# Side-chain swaps in a minibinder against a probable transposase from Lentisphaera

Target, a probable Lentisphaera transposase: MSKSFNQVYVHIIFHVGSGAFIRSDNEAELYSYISGISKNLFCHIMAINGTGNHIHLLVSLSQKISVANFVSKVKSNSSKWMKKYDDKFSWQRGYGAFSVSASVCQKVKRYIEKQKAHHEKISYQDELQSFLDNYHFS

Starting binder: QSAEFDRLEAEFQRILDSGKSSESQRRLRRLLSQMLALYQEAEEEFEREDDDDDDDDDDDDREELESIVYWQRDFLYLLIYLFRETFQ

Structure prediction before any mutation:
């Protein structure tokens, strides 16, 4: 294997389906279960966090599986697992995924680990508008 | 689907890795503005299509558009976070 091309890090985001929610009392078990699914696919979850309506994963992918297949297996297995707590639980169709360079990984990991605190303090709309106001000159 | 957004995000990371300079900061701000415009277009498209409720399997396509709007927003906030962490 080539040393320079065998480390694939991906930041993945997906949301719950309409009417679904990840309750805080189930959250830790769900994250542990997703980590277990990932390990069985020879992938490593470097960070996992989220809120009641979405999750972020930072994943070191095995060379043997595509991002699409990884997400499909995580979604299908974790939704089946969640149905014992909420028989109407589903994930929203679709996902976001971006390759993450090794130099950026730790920053992305910290961002993911702080997701709840970030979400509590500032609405997305207000933060986005603040950024636009500060950087519109150029 | 979201190939242009993905391409700009990859370019953002390359410039971020190239080091801290006034030029890299200006280039990253321009990329963020471009990506924000793409997100706003997707959000507006989703809002317009929200008022036409089809009964067929095209509901899957609308759910996928909604997902794109949500994750582009979330990734855009990540890029703003990375920008602030680098150029504070």
């Amino acid at each position: 294997m080539s040393k320079s091309f065998n480390q694939v890090y991906v930041h993945i985001i997906f949301h719950v389906g309409s009417g679904a929610f990840i309750r805080s009392d189930n959250e830790a078990e769900l994250y542990s279960y997703i980590s277990g699914i990932s390990k069985n696919l020879f992938c490593h979850i470097m960070a996992i966090n989220g809120t009641g309506n979405h999750i972020h994963l930072l994943v070191s992918l095995s060379q043997k599986i595509s991002v699409a297949n990884f997400v499909s297996k995580v979604k299908s297995n974790s939704s089946k697992w969640m149905k014992k707590y909420d028989d109407k639980f589903s994930w929203q169709r679709g996902y976001g995924a971006f390759s993450v360079s090794a130099s950026v990984c730790q920053k992305v990991k910290r961002y993911i680990e702080k997701q709840k605190a970030h979400h509590e303090k500032i609405s997305y709309q207000d933060e986005l508008q603040s950024f636009l106001d500060n950087y519109h000159f150029s | 689907q979201s190939a242009e957004f993905d391409r700009l995000e990859a370019e953002f990371q390359r410039i971020l890795d190239s080091g801290k300079s006034s030029e890299s900061q200006r280039r990253l701000r321009r990329l963020l503005s471009q990506m924000l415009a793409l997100y706003q277009e997707a959000e507006e498209e989703f809002e317009r299509e929200d008022d036409d409720d089809d009964d067929d399997d095209d509901d899957d396509d609308r759910e996928e558009l909604e997902s794109i709007v949500y994750w582009q927003r979330d990734f855009l906030y990540l890029l703003i976070y990375l920008f602030r962490e680098t150029f504070q």

Every structure and effect on binding described here was computed rather than measured.

## Design 1: p.Glu9Asp/p.Glu63Trp

The binder swaps p.Glu9Asp/p.Glu63Trp were predicted to be strongly deleterious relative to the parent sequence (the best so far, here the starting binder). Asp9, in helix 1, still touched target Phe98. In helix 3, Trp63 reached target Gly17 and Ser18 but gave up the glutamate's hydrogen bond to the Arg93 backbone, and binder Glu66 lost its bond to target Gln92. Added bulk may have been a poor exchange for these polar links.

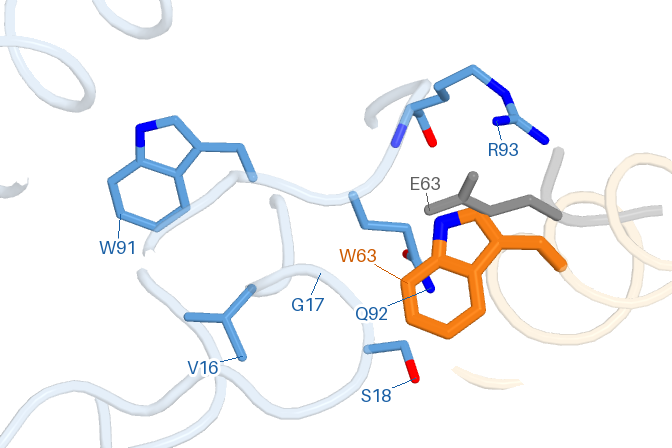
The p.Glu63Trp swap, with the old side chain gray, the new one orange, and target residues including Gln92 and Arg93 blue. These views use one predicted model apiece and draw its polar contacts as dashes; the text goes by what most predictions agree on, which may be fewer bonds.

## Design 2: p.Leu36Gln/p.Trp71Tyr/p.Leu78Phe

A deleterious effect was predicted for p.Leu36Gln/p.Trp71Tyr/p.Leu78Phe. Polar Gln36, in helix 2, lost target Leu128. Tyr71 kept only target Gly96, giving up Ile13 and the hydrogen bond to the Tyr95 backbone. Phe78 added contacts with target His11 and Phe98, which apparently did not compensate.

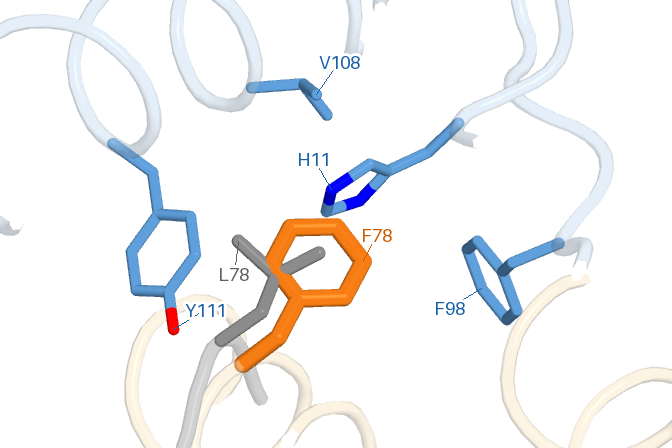
The p.Leu78Phe swap among target His11, Phe98, Val108 and Tyr111.

## Design 3: p.Glu66Leu/p.Phe75Thr

The helix 3 pair p.Glu66Leu/p.Phe75Thr was predicted to be deleterious. Phe75 had covered a patch of target strands formed by His11, Ile13, Gly96, Ala97 and Phe98, where the much smaller threonine made no lasting contact. Leu66 could not replace the glutamate's hydrogen bond to target Gln92, so either loss could have mattered.

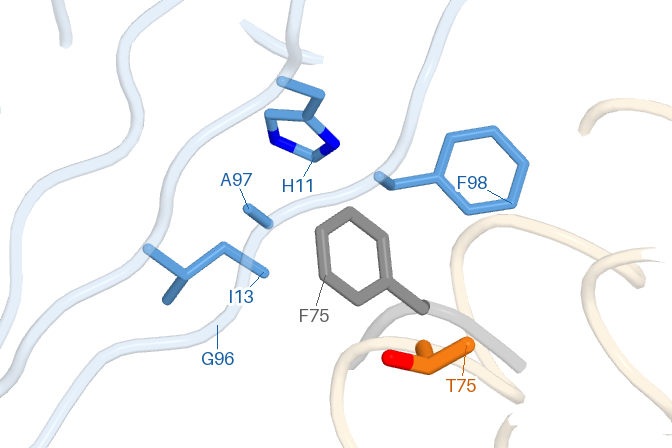
The p.Phe75Thr swap with target His11, Ile13, Gly96, Ala97 and Phe98.

## Design 4: p.Tyr81Gln/p.Phe83Leu

Late in helix 3, p.Tyr81Gln/p.Phe83Leu was predicted to be deleterious. Tyr81 had rested against target Tyr111, whereas glutamine only grazed Glu127. Position 83 exchanged target Tyr135 for Phe131. Losing these pairings between aromatic rings was a plausible cost.

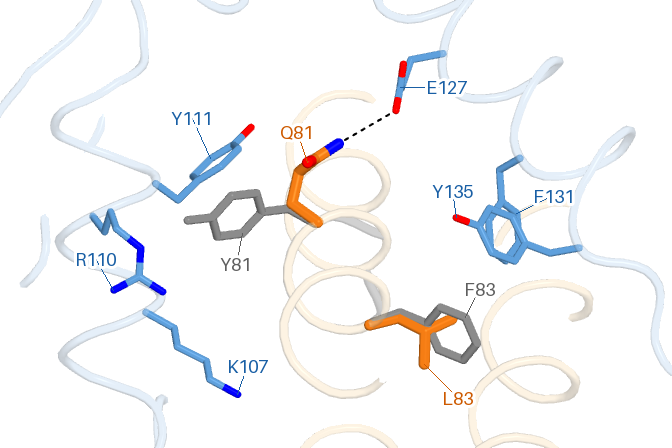
The p.Tyr81Gln/p.Phe83Leu swaps near target Tyr111, Glu127, Phe131 and Tyr135.

## Design 5: p.Phe5Leu/p.Trp71Phe

For p.Phe5Leu/p.Trp71Phe, the prediction was strongly deleterious. Phe71 still lay against the target around Ile13 and Gly96 but, lacking the indole NH, could not bond to the Tyr95 backbone. Binder Phe75 also lost target His11. Neither residue at binder position 5 engaged the target consistently, so the contacts did not reveal that swap's share.

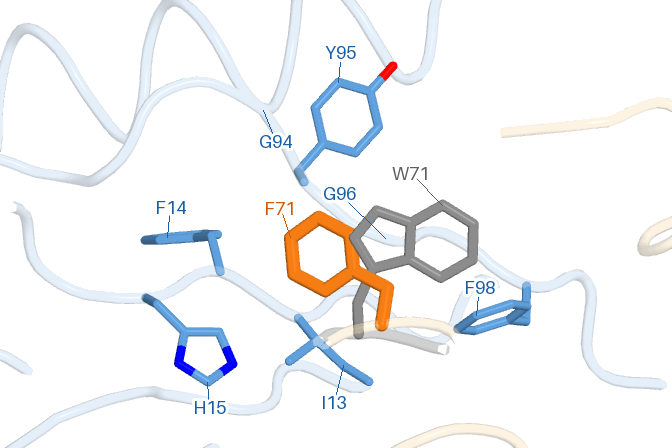
The p.Trp71Phe swap beside target Ile13, His15, Tyr95 and Gly96.

## Design 6: p.Ser67Tyr/p.Asp74Val

Combining p.Ser67Tyr/p.Asp74Val was predicted to be highly deleterious. Tyr67 touched target Gln92 and Gly94 but lost the serine's hydrogen bond to the Arg93 backbone. Binder Glu63 and Glu66 lost their bonds to the same loop, suggesting that the large ring disturbed the local fit. Val74 traded a hydrogen bond to target Tyr124 for nonpolar contact with that residue and Ile13.

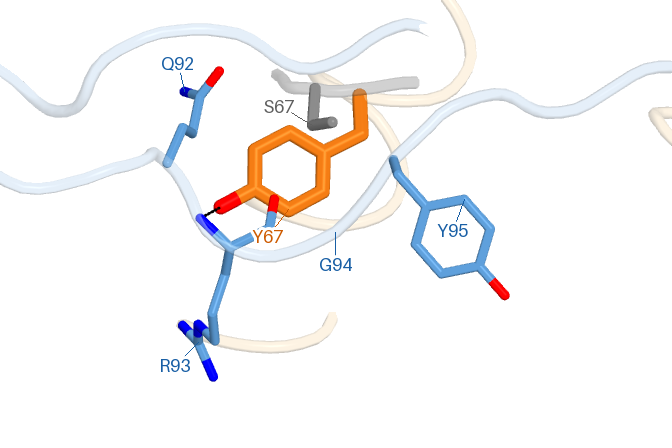
The p.Ser67Tyr swap alongside target Gln92, Arg93, Gly94 and Tyr95.

## Design 7: p.Asp60Tyr/p.Phe75Ser

The swaps p.Asp60Tyr/p.Phe75Ser were predicted to be deleterious. Tyr60 stayed against target Arg93 but had no charge to sustain the salt bridge. Ser75, like threonine earlier, fell out of contact with the target strands, consistent with a need for a large hydrophobic group there.

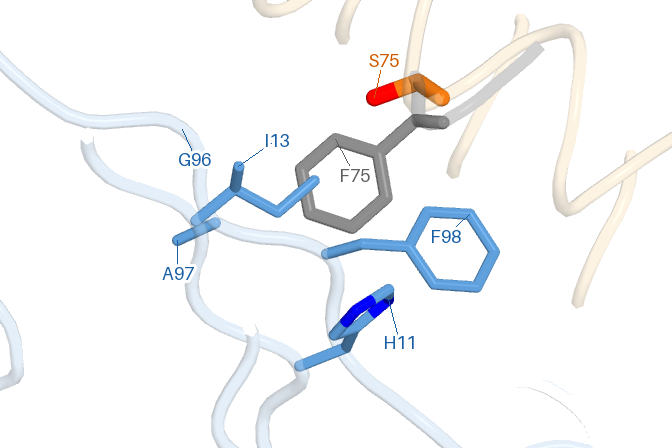
The p.Phe75Ser swap with target His11, Ile13, Gly96, Ala97 and Phe98.

## Design 8: p.Asp74Tyr/p.Tyr77Ser

An essentially neutral result was predicted for p.Asp74Tyr/p.Tyr77Ser, and the parent sequence was retained. Tyr74 gave up a hydrogen bond to target Tyr124 but spread across Ile13, His15, His54 and Tyr124. Ser77 replaced bonds to the target backbone at Tyr124 and Gln125 with bonds to Tyr111, His119 and Glu127, while binder Arg84 lost its salt bridge to target Glu127. Gains and losses may have cancelled.

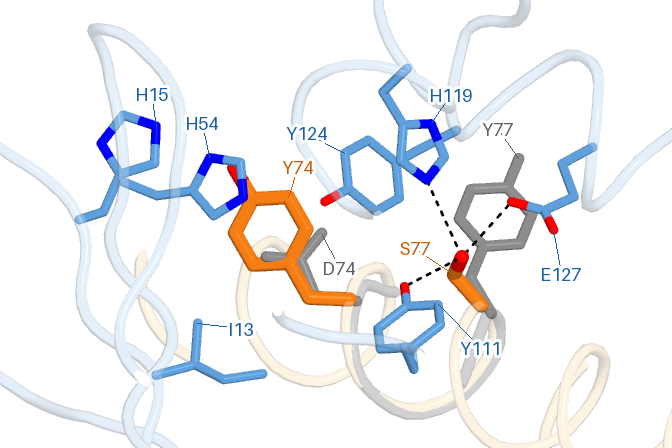
The p.Asp74Tyr/p.Tyr77Ser swaps among target Ile13, His15, Tyr111, Tyr124 and Glu127.

## Design 9: p.Trp71Ile/p.Asp74Leu

Together, p.Trp71Ile/p.Asp74Leu were predicted to be deleterious. Ile71 lost target Ile13 and, like the earlier replacements for tryptophan, the bond to the Tyr95 backbone. Leu74 met target Ile13, His54 and His56 but could not hydrogen-bond to Tyr124. New bonds from binder Tyr70 to target Asn53 and His54 seemingly fell short of repaying these losses.

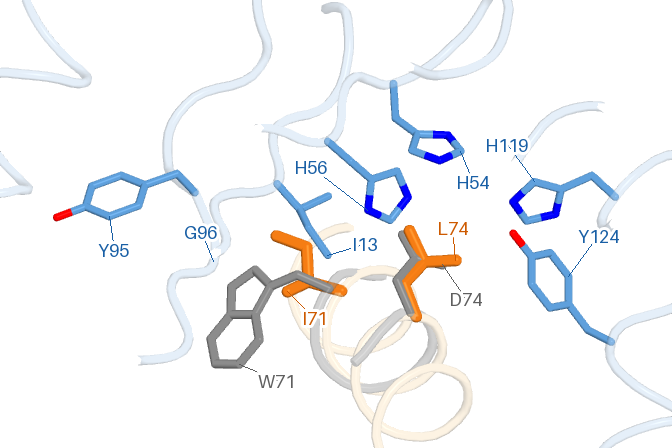
The p.Trp71Ile/p.Asp74Leu swaps near target Ile13, His54, His56, Tyr95 and Tyr124.

## Design 10: p.Tyr39Phe/p.Arg73Ile

The prediction for p.Tyr39Phe/p.Arg73Ile was strongly deleterious. The ring at position 39, in helix 2, moved from target Leu128 to Gln125, while Ile73 kept target Tyr124 and added Lys121. These modest changes explained little. However, binder Phe75 lost target His11, Ile13 and Gly96, so the cost may have been indirect.

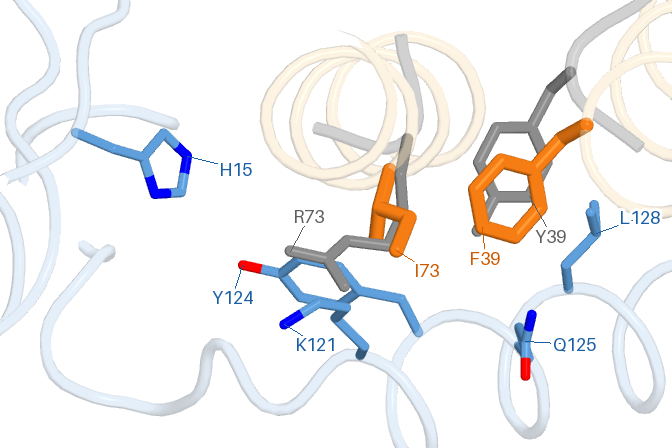
The p.Tyr39Phe/p.Arg73Ile swaps with target Lys121, Tyr124, Gln125 and Leu128.

## Design 11: p.Arg73Lys/p.Tyr77Arg

The pair p.Arg73Lys/p.Tyr77Arg was predicted to be roughly neutral and was not kept. Lys73 preserved both the charge and the contact with target Tyr124. Arg77 lost the tyrosine's bonds to the target backbone but formed a salt bridge with target Glu127 as binder Arg84 lost its own. The ion pair thus changed hands, perhaps with little net gain.

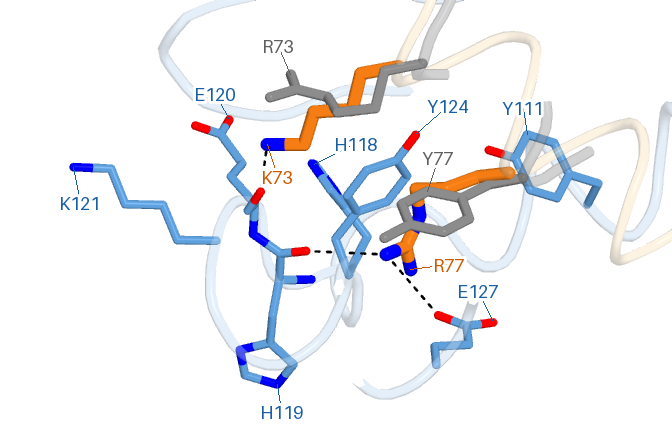
The p.Arg73Lys/p.Tyr77Arg swaps beside target Tyr111, His118, Tyr124 and Glu127.

## Design 12: p.Leu16Pro/p.Asp60Asn/p.Glu63Asp

A large deleterious effect was predicted for p.Leu16Pro/p.Asp60Asn/p.Glu63Asp. Asn60 reduced the salt bridge with target Arg93 to a hydrogen bond, and the shorter Asp63 no longer reached that arginine's backbone. Leu16 had only brushed target Val104, but proline may have distorted helix 1, since binder Gln13 and Asp17 both lost bonds to target Ser101.

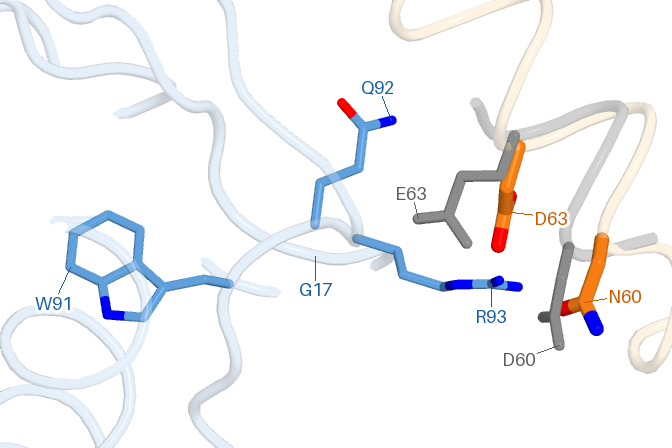
The p.Asp60Asn/p.Glu63Asp swaps near target Trp91, Gln92 and Arg93.

## Design 13: p.Glu9Leu/p.Arg29Leu/p.Ile80Met

With one swap in each helix, p.Glu9Leu/p.Arg29Leu/p.Ile80Met was predicted to be beneficial, and it replaced the starting binder as the parent sequence. Leu9 and Leu29 kept their predecessors' target partners, Phe98 and Tyr135 respectively, but offered those rings nonpolar side chains in place of charged ones. Flexible Met80 retained target Phe131 and extended to Glu127 and Leu128. Better hydrophobic matching was a likely explanation, although no swap was tested alone.

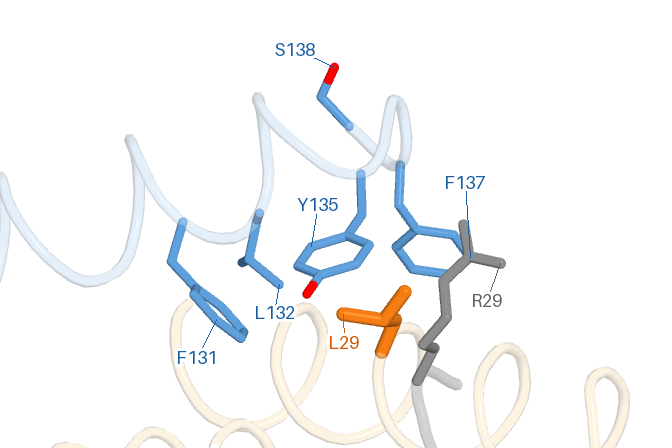
The p.Arg29Leu swap among target Phe131, Leu132, Tyr135 and Phe137.

## Design 14: p.Ser33Arg/p.Leu78Val

Added to the new parent sequence, p.Ser33Arg/p.Leu78Val was predicted to be beneficial and was carried forward. Arg33, in helix 2, touched target Phe137 as serine had, possibly presenting more surface to the ring. Val78 kept target Tyr111 and gained His11, while binder Leu82 gained target Val108. The compact valine may have let helix 3 settle better, but the credit could belong to either swap.

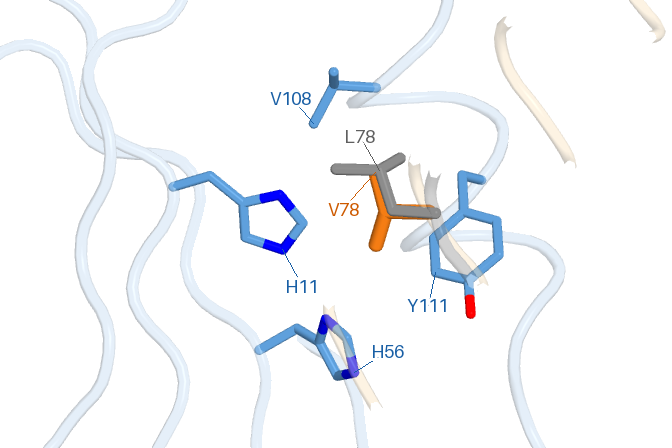
The p.Leu78Val swap with target His11, His56, Val108 and Tyr111.

## Design 15: p.Asp60Glu/p.Asp74Leu

The swaps p.Asp60Glu/p.Asp74Leu were predicted to be strongly deleterious and were dropped. Glu60 maintained the salt bridge with target Arg93. In this parent sequence Asp74 hydrogen-bonded to target His15, whereas leucine offered only nonpolar contact with Ile13 and Tyr124. Given the neutral design containing Tyr74, this histidine-rich site may prefer a side chain with some polarity, though the contacts did not account for so large a drop.

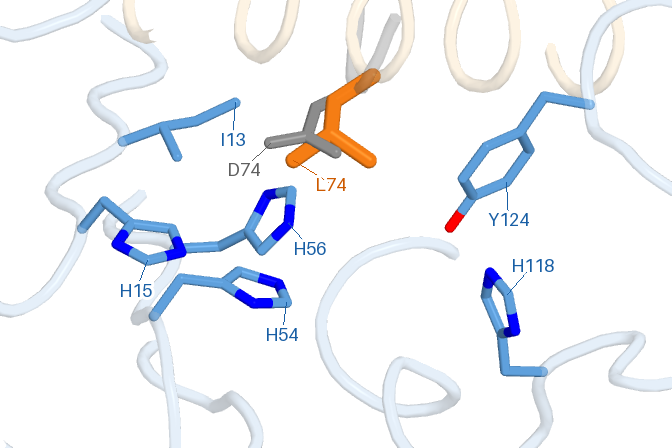
The p.Asp74Leu swap among target Ile13, His15, His54, His56 and Tyr124.

## Design 16: p.Asp56Gly/p.Tyr77Pro

For p.Asp56Gly/p.Tyr77Pro, a highly deleterious outcome was predicted, leaving the parent sequence unchanged. Pro77 still touched target Tyr124 but lost the tyrosine's contact and hydrogen bond with Glu127, and binder Trp71 lost its bond to the target Tyr95 backbone. Position 56 had no stable target partner before or after. Because designs with serine or arginine at 77 were neutral, destabilization of helix 3 by proline, glycine or both seemed likelier than a need for the ring.

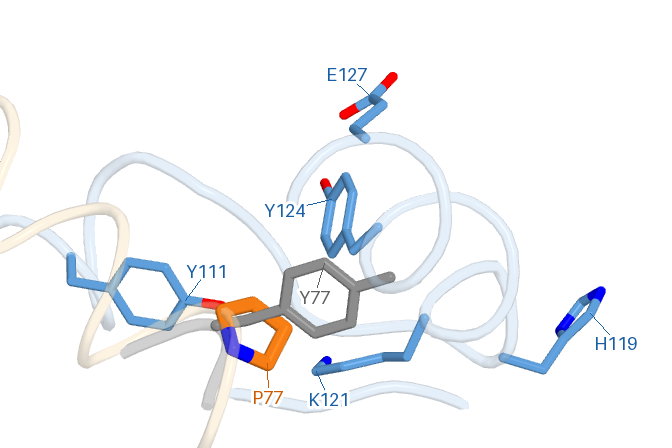
The p.Tyr77Pro swap near target Tyr111, Tyr124 and Glu127.

## The resulting binder

Design 14 was the best overall, carrying p.Glu9Leu/p.Arg29Leu/p.Ser33Arg/p.Leu78Val/p.Ile80Met. It was predicted to be far better than the starting binder, and its interface was modelled with confidence.

Final binder: QSAEFDRLLAEFQRILDSGKSSESQRRLLRLLRQMLALYQEAEEEFEREDDDDDDDDDDDDREELESIVYWQRDFLYVLMYLFRETFQ

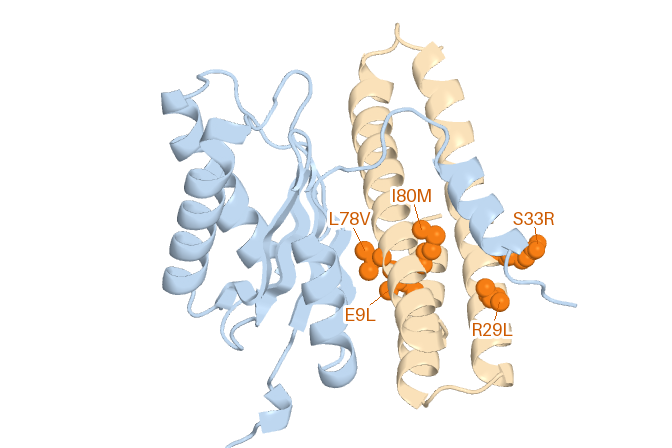
The whole final complex, with the target pale blue, the binder pale orange and side chains that differ from the start as orange spheres.

## What the target wants from a binder

The predictions favored large aromatic side chains in the middle of helix 3: Trp71, bonded to the target Tyr95 backbone, and Phe75, covering the target strands at His11, Ile13, Gly96 and Phe98. Around them, they favored nonpolar side chains facing the target's hydrophobic residues, with binder Leu9 on Phe98, Leu29 on Tyr135 and Phe137, Val78 on His11 and Tyr111, and Met80 on Leu128 and Phe131. Binder Arg33, Leu36, Tyr39, Tyr81 and Phe83 extended this surface.

Along the target's Gln92–Arg93 loop, the favored binder kept acids at 60, 63 and 66 and a small hydrogen-bonding residue at 67. Position 74 appeared to accept aspartate or tyrosine, and 77 tyrosine, serine or arginine.

Since swaps always came in groups, each positional preference remained an inference. With that caveat, the predictions argued against shrinking binder residues 71 or 75, placing bulky rings at 63 or 67, removing the charge at 60, making 74 purely aliphatic, or putting proline into a helix.